Interviewer: The target is a bacterial MmcQ-like protein: MDVDAARQYLLGKPEAIEDYPFGPDVAVMKVRGKMFATLSLSDGEGRMNLKCDPDQALALRDIFPAVIPGYHMNKKHWNTVLLDGSIPEGELSRMIDHSYALVVRSLPKAIREGMALRHGPDILTP

The starting minibinder is: SEEEEFLRRYRRLSPANKKKLKAAARAWWRKHLGGDDDFDDEDDEDDVIDMLAFNFRRLSHFLPQL

Backbone model:
Amino acid sequence: MDVDAARQYLLGKPEAIEDYPFGPDVAVMKVRGKMFATLSLSDGEGRMNLKCDPDQALALRDIFPAVIPGYHMNKKHWNTVLLDGSIPEGELSRMIDHSYALVVRSLPKAIREGMALRHGPDILTP
Amino acid sequence: SEEEEFLRRYRRLSPANKKKLKAAARAWWRKHLGGDDDFDDEDDEDDVIDMLAFNFRRLSHFLPQL
């Protein structure tokens, strides 16, 4: 999964929007005003920041050399994922889905329940 | 670099001014990223510095006044 494919997958999440609060070099993917991912290039290589359960974040860092503590982010809750070709596309998709679901679950109850009615309950499954 | 300049300025700040800067960064994070649960004053100091340095240009309004 290259950076263009990652961008399309991120924006394919229900009600996802792209914003640039840090400036033009970092895309921030938001759902209902909350960030669930960042996407950027560093020396021509794609990078994502993804929210993750803290115990799973540590486990992923042990499994994948391309998963490192969240750069410029809270390192307990965020990983940086390098798009260097070493991580299978299915694993990247699961990491994105996990981040998205964690953020949707943190939304106010009325908002997340309305989203689950519109898009199905699977949006809440981390 | 901008991050190196931030680090020089941050290291010279009093504990009180460091606290004010962290509060401003938390407010910015809440306003633009939708939550403050990802930015905690009790986090490791190096993590906090890393997050602050990334936001330096957005936080520069508070550095000259401190």

Designer: All structures and outcomes here come from computation, not experiment.

Interviewer: What happens with E3W in helix 1, plus D47W, D50Y and F54T in helix 3?

Designer: They are predicted to impair binding, and no reliable pose emerges. Originally, the binder's Glu3 and Asp50 hydrogen-bond to target His72, its Asp47 and Asp50 meet target Lys75, and its Phe54 rests on target Phe22, Val26 and His72. Bulky aromatics may suit the polar contacts poorly.

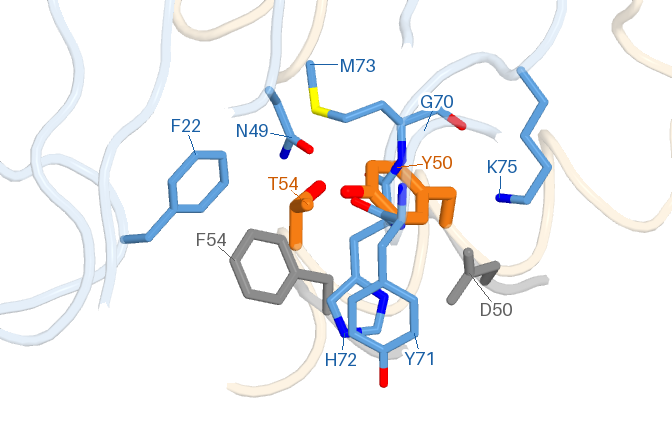
D50Y and F54T laid onto the earlier pose, with old side chains gray, new ones orange, and target residues including Phe22, His72 and Lys75 blue. In every panel, a dashed line is a polar contact in that particular model; a bond that most other predictions lack is treated as absent in the text.

Interviewer: And D37G and D40P in the loop, with F54L and N55M in helix 3?

Designer: This design is predicted to improve binding and becomes the current lead. Binder position 37 loses its salt bridge to target Lys51, but the backbone at 38 and 39 gains hydrogen bonds to target Asn74, perhaps because glycine and proline reshape the loop. The new leucine still covers target Phe22 and His72, while the methionine only grazes Phe22.

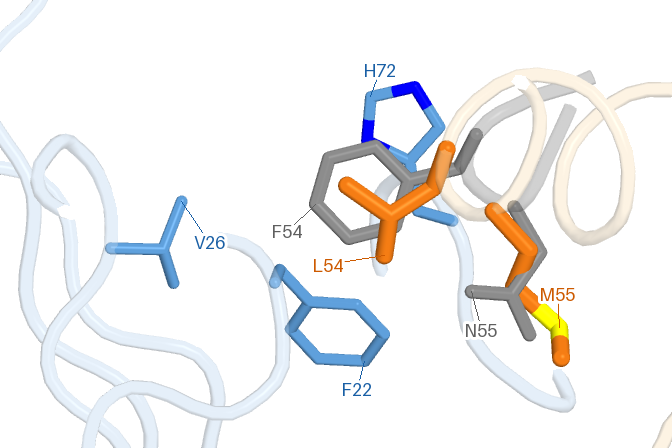
F54L and N55M beside target Phe22, Val26 and His72.

Interviewer: What about D38E, P40L, D50N and L54W?

Designer: Together they are predicted to diminish binding. Binder residue 38 loses its hold on target Asn74 and Trp78, and neutral Asn50 gives up the salt bridge to target Lys75. The new tryptophan reaches target Val26, apparently without compensating.

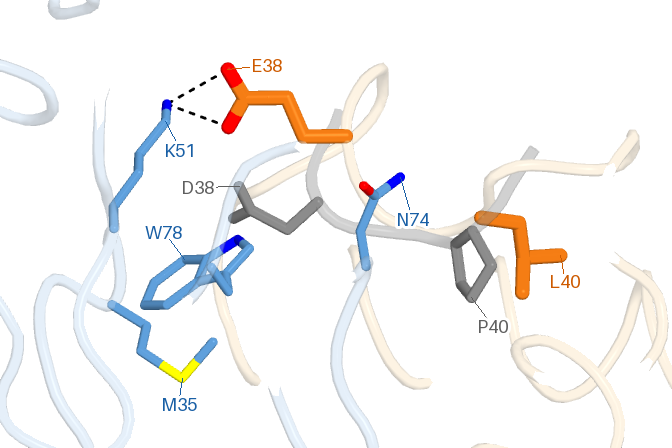
D38E and P40L near target Lys51, Asn74 and Trp78.

Interviewer: How about F39I in the loop, with D47E, L54F and R58M in helix 3?

Designer: That set is predicted to impair binding. The first three mutations keep their contacts, but methionine cannot reproduce the hydrogen bond from binder Arg58 to the backbone of target Pro21. Packing is also lost elsewhere, leaving the cause uncertain.

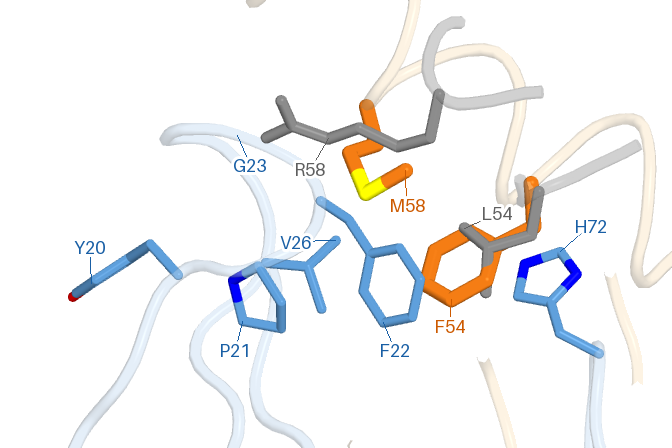
L54F and R58M with target Pro21, Phe22 and His72.

Interviewer: And R58P alone?

Designer: It is predicted to boost binding greatly and joins the current lead. The hydrogen bond to target Pro21 goes here too, so it seems dispensable. The binder's Pro58 and Met55 now lie against target Phe22, and its Asp50 regains a hydrogen bond to target His72. A compact nonpolar ring plausibly suits Phe22's aromatic surface.

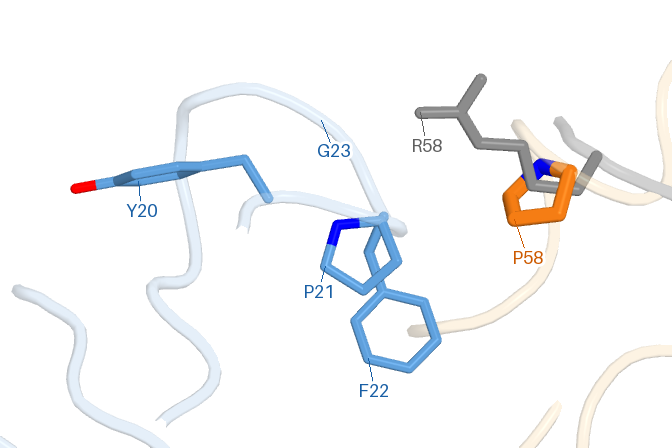
R58P beside target Pro21 and Phe22.

Interviewer: What do P40E and L54V do?

Designer: They are predicted to diminish binding sharply. Valine still meets target Phe22 and His72, but binder Asp38 loses its links to target Lys51 and Asn74. Removing proline may loosen the loop, though the shorter valine could also matter.

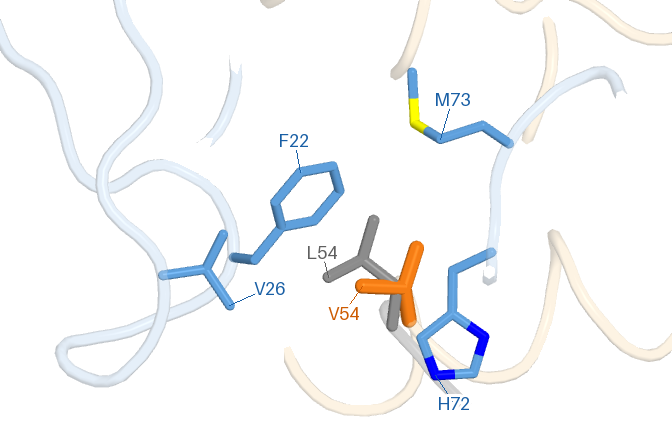
L54V among target Phe22, Val26 and His72.

Interviewer: What about H32N, in helix 2?

Designer: Predicted binding is essentially unchanged, so the current lead keeps histidine. Either residue bonds to target Lys30 through its backbone, which probably explains the tolerance.

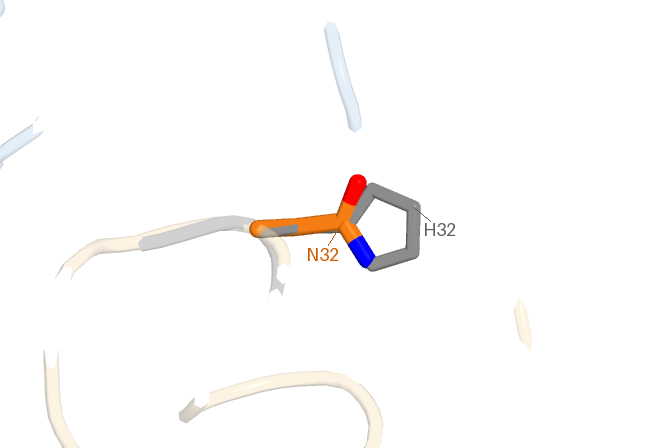
H32N, with no target residue near enough to draw.

Interviewer: And F39Y with R57K, in the loop and helix 3?

Designer: The pair is predicted to impair binding. Tyrosine preserves the backbone bond to target Asn74, but binder residue 57 loses its salt bridge to target Asp25. Lysine keeps the charge yet may lack arginine's reach.

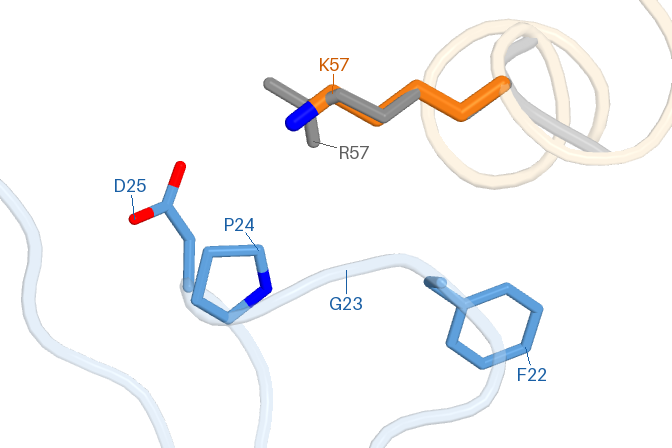
R57K near target Phe22, Pro24 and Asp25.

Interviewer: What does D38E do by itself?

Designer: It is predicted to diminish binding. Glutamate retains the links to target Lys51 and Asn74 but loses the hydrogen bond to target Trp78. The extra carbon probably misplaces the carboxylate.

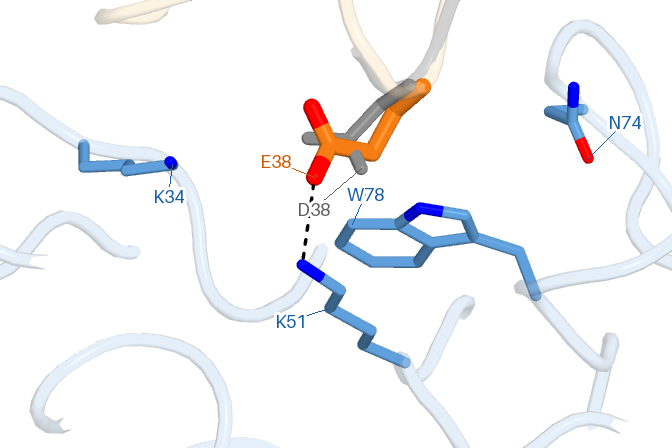
D38E with target Lys51, Asn74 and Trp78.

Interviewer: How about R9K in helix 1, with F39L?

Designer: These are predicted to improve binding, and both carry forward. Binder residue 9 has no lasting target contact, and residue 39 keeps its backbone bond to target Asn74. Binder Trp29 gains packing against target Phe22, while binder Asp38 loses its salt bridge. The contacts don't clearly explain the gain.

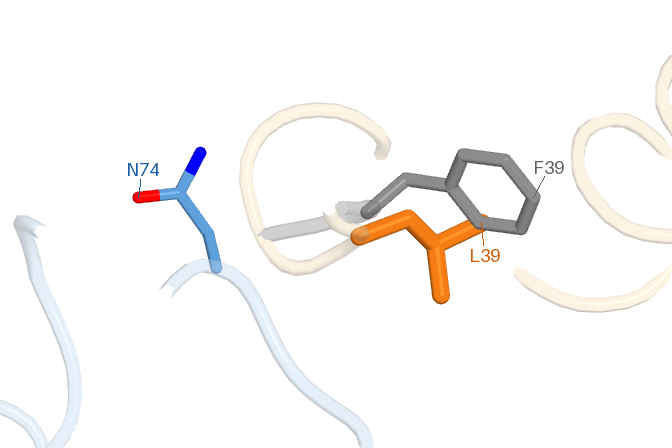
F39L beside target Asn74.

Interviewer: And M51Q with P58A, both in helix 3?

Designer: They are predicted to impair binding severely. Their own contacts look similar: position 51 skims target His72, and 58 meets target Phe22. However, the binder's Pro40 leaves target Met73, its Leu54 leaves target Val26, and its Arg57 loses a hydrogen bond to target Phe22's backbone. The replaced residues may help position their neighbors.

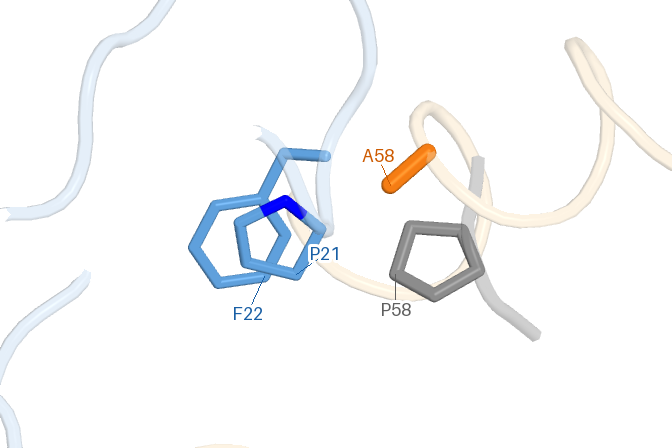
P58A near target Pro21 and Phe22, with the old binder laid onto the new pose.

Interviewer: What comes of D38I and L54S?

Designer: This design is predicted to diminish binding greatly and cannot be placed reliably. Isoleucine's side chain cannot hydrogen-bond to target Trp78, and serine offers little to replace leucine against target Phe22, Val26 and His72. Both anchors are probably compromised.

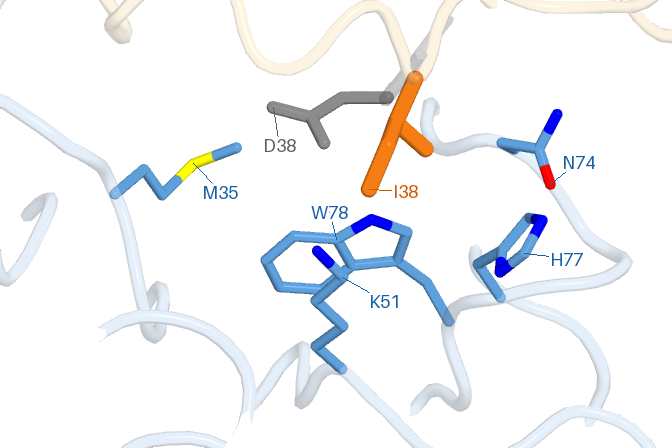
D38I near target Lys51, Asn74 and Trp78.

Interviewer: And D38F, L39V, P40A and R57S?

Designer: Those are predicted to impair binding heavily. The mutated loop residues let go of target Met73, Asn74 and Trp78, and serine loses arginine's bond to the backbone of target Phe22. Added packing by binder Met51 seems a poor substitute.

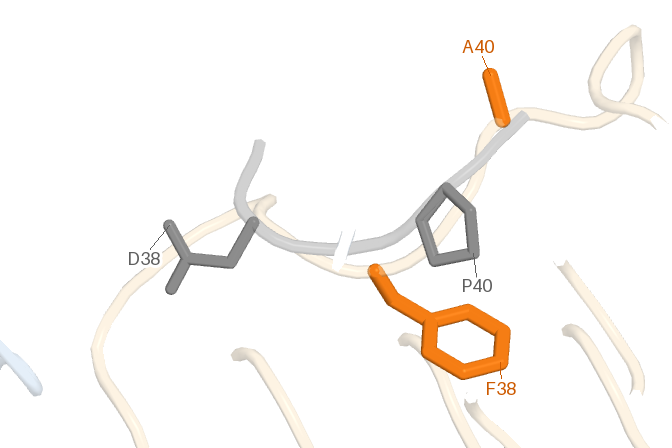
D38F and P40A, with the old binder laid onto the new pose and no target residue near enough to draw.

Interviewer: What about G34A, G37S and L39T in the loop, plus M55S?

Designer: The combination is predicted to diminish binding markedly. Binder Ser37 gains contacts with target Asn74 and His77, and positions 39 and 55 change little. But the binder's Trp29 stops packing against target Met35, and its Leu33 against target Phe22. Replacing flexible glycines may shift helix 2.

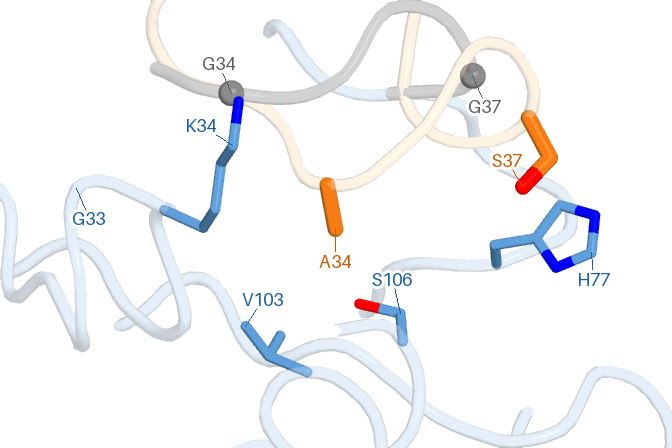
G37S and G34A near target Gly33, Lys34 and His77.

Interviewer: How do W28F in helix 2 and D50S, M51A and P64A in helix 3 fare?

Designer: They are predicted to impair binding strongly. Phenylalanine keeps tryptophan's contacts with target Pro21 and Phe22, and the alanines replace residues making little or no contact. The likeliest cost is at binder position 50, which loses a hydrogen bond to target His72 and its salt bridge to target Lys75, though that mutation isn't isolated.

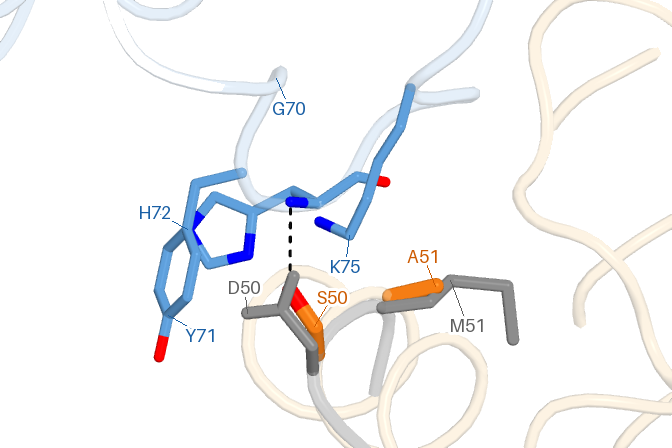
D50S and M51A beside target His72 and Lys75.

Interviewer: And L33V in helix 2, E42D and D43S in the loop, and P64A?

Designer: This design is predicted to boost binding and becomes the current lead. Valine keeps leucine's backbone pairing with target Met35 and trades packing against target Lys30 for Pro21, perhaps fitting that nonpolar patch better. The other mutated positions make no persistent contact, and credit can't be assigned individually. Elsewhere, binder Arg57 regains its salt bridge to target Asp25, and binder Gly37 replaces Leu39 in bonding to target Asn74.

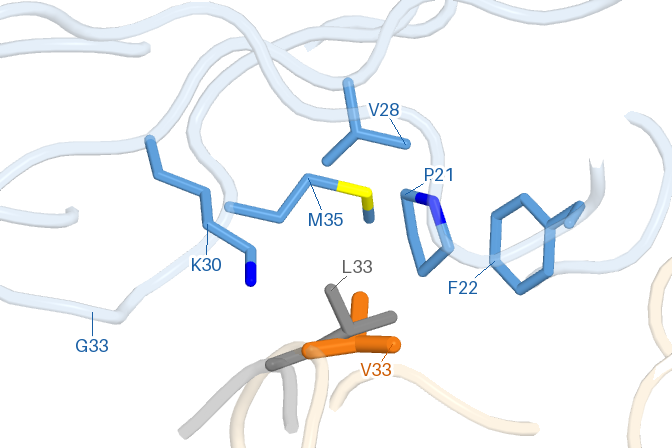
L33V among target Pro21, Phe22, Lys30 and Met35.

Interviewer: What does D47G do?

Designer: Alone, it is predicted to diminish binding steeply. It removes binder Asp47's salt bridge to target Lys75, and glycine may also destabilize helix 3, where the binder's Asp50 and Arg57 lose contacts.

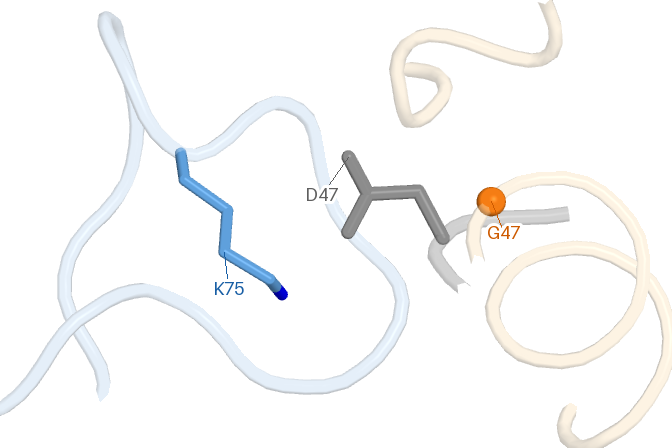
D47G beside target Lys75.

Interviewer: And G37K, L54F, R57K and P58A?

Designer: They are predicted to impair binding greatly. Binder residue 37 loses its backbone bond to target Asn74, residue 57 releases target Phe22 and Asp25, and binder Asp50 loses its salt bridge. The new phenylalanine and alanine both contact target Phe22, so the polar losses may matter more.

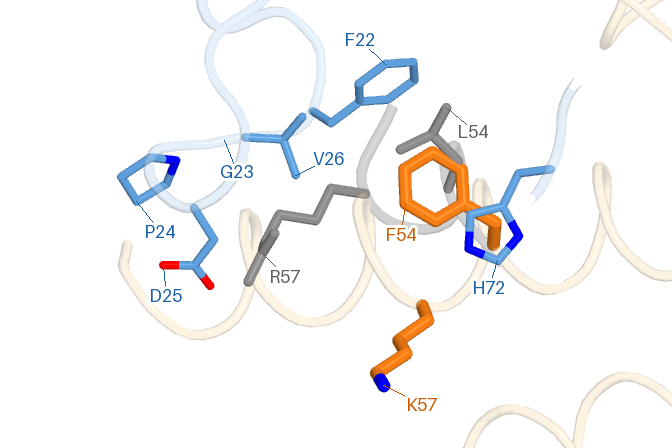
L54F and R57K near target Phe22, Asp25 and His72.

Interviewer: Which design is best overall?

Designer: The current lead, carrying R9K, L33V, D37G, F39L, D40P, E42D, D43S, F54L, N55M, R58P and P64A. Together these are predicted to improve binding greatly over the start, with a confidently modelled interface.

Its sequence is: SEEEEFLRKYRRLSPANKKKLKAAARAWWRKHVGGDGDLPDDSDEDDVIDMLALMFRPLSHFLAQL

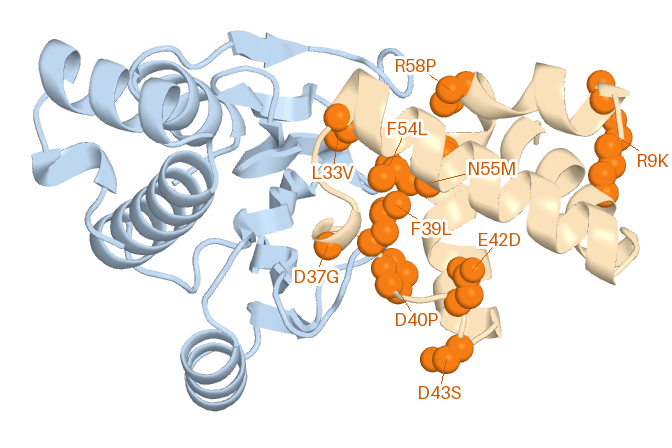
The whole final complex, with the target pale blue, the binder pale orange and side chains that differ from the start as orange spheres.

Interviewer: What does this target want from a binder?

Designer: The predictions favor nonpolar cover over target Pro21, Phe22 and Met35, supplied by the binder's Trp28, Trp29, Val33, Leu54 and Met55, with proline at 58. They favor binder aspartates at 47 and 50 facing target Lys75, the latter also bonding to target His72, and arginine at 57 for target Asp25. In the binder's loop, they favor Gly37 and Asp38 presenting their backbones to target Asn74, with that aspartate against target Trp78 and proline at 40 against target Met73.

They disfavor lengthening binder Asp38 or putting glycine at 47. Less certainly, since these mutations come in groups, they disfavor replacing the binder's Asp50, Leu54, Arg57, loop glycines or prolines at 40 and 58. Keeping the charge is not always enough, as side-chain length and backbone shape appear to matter too.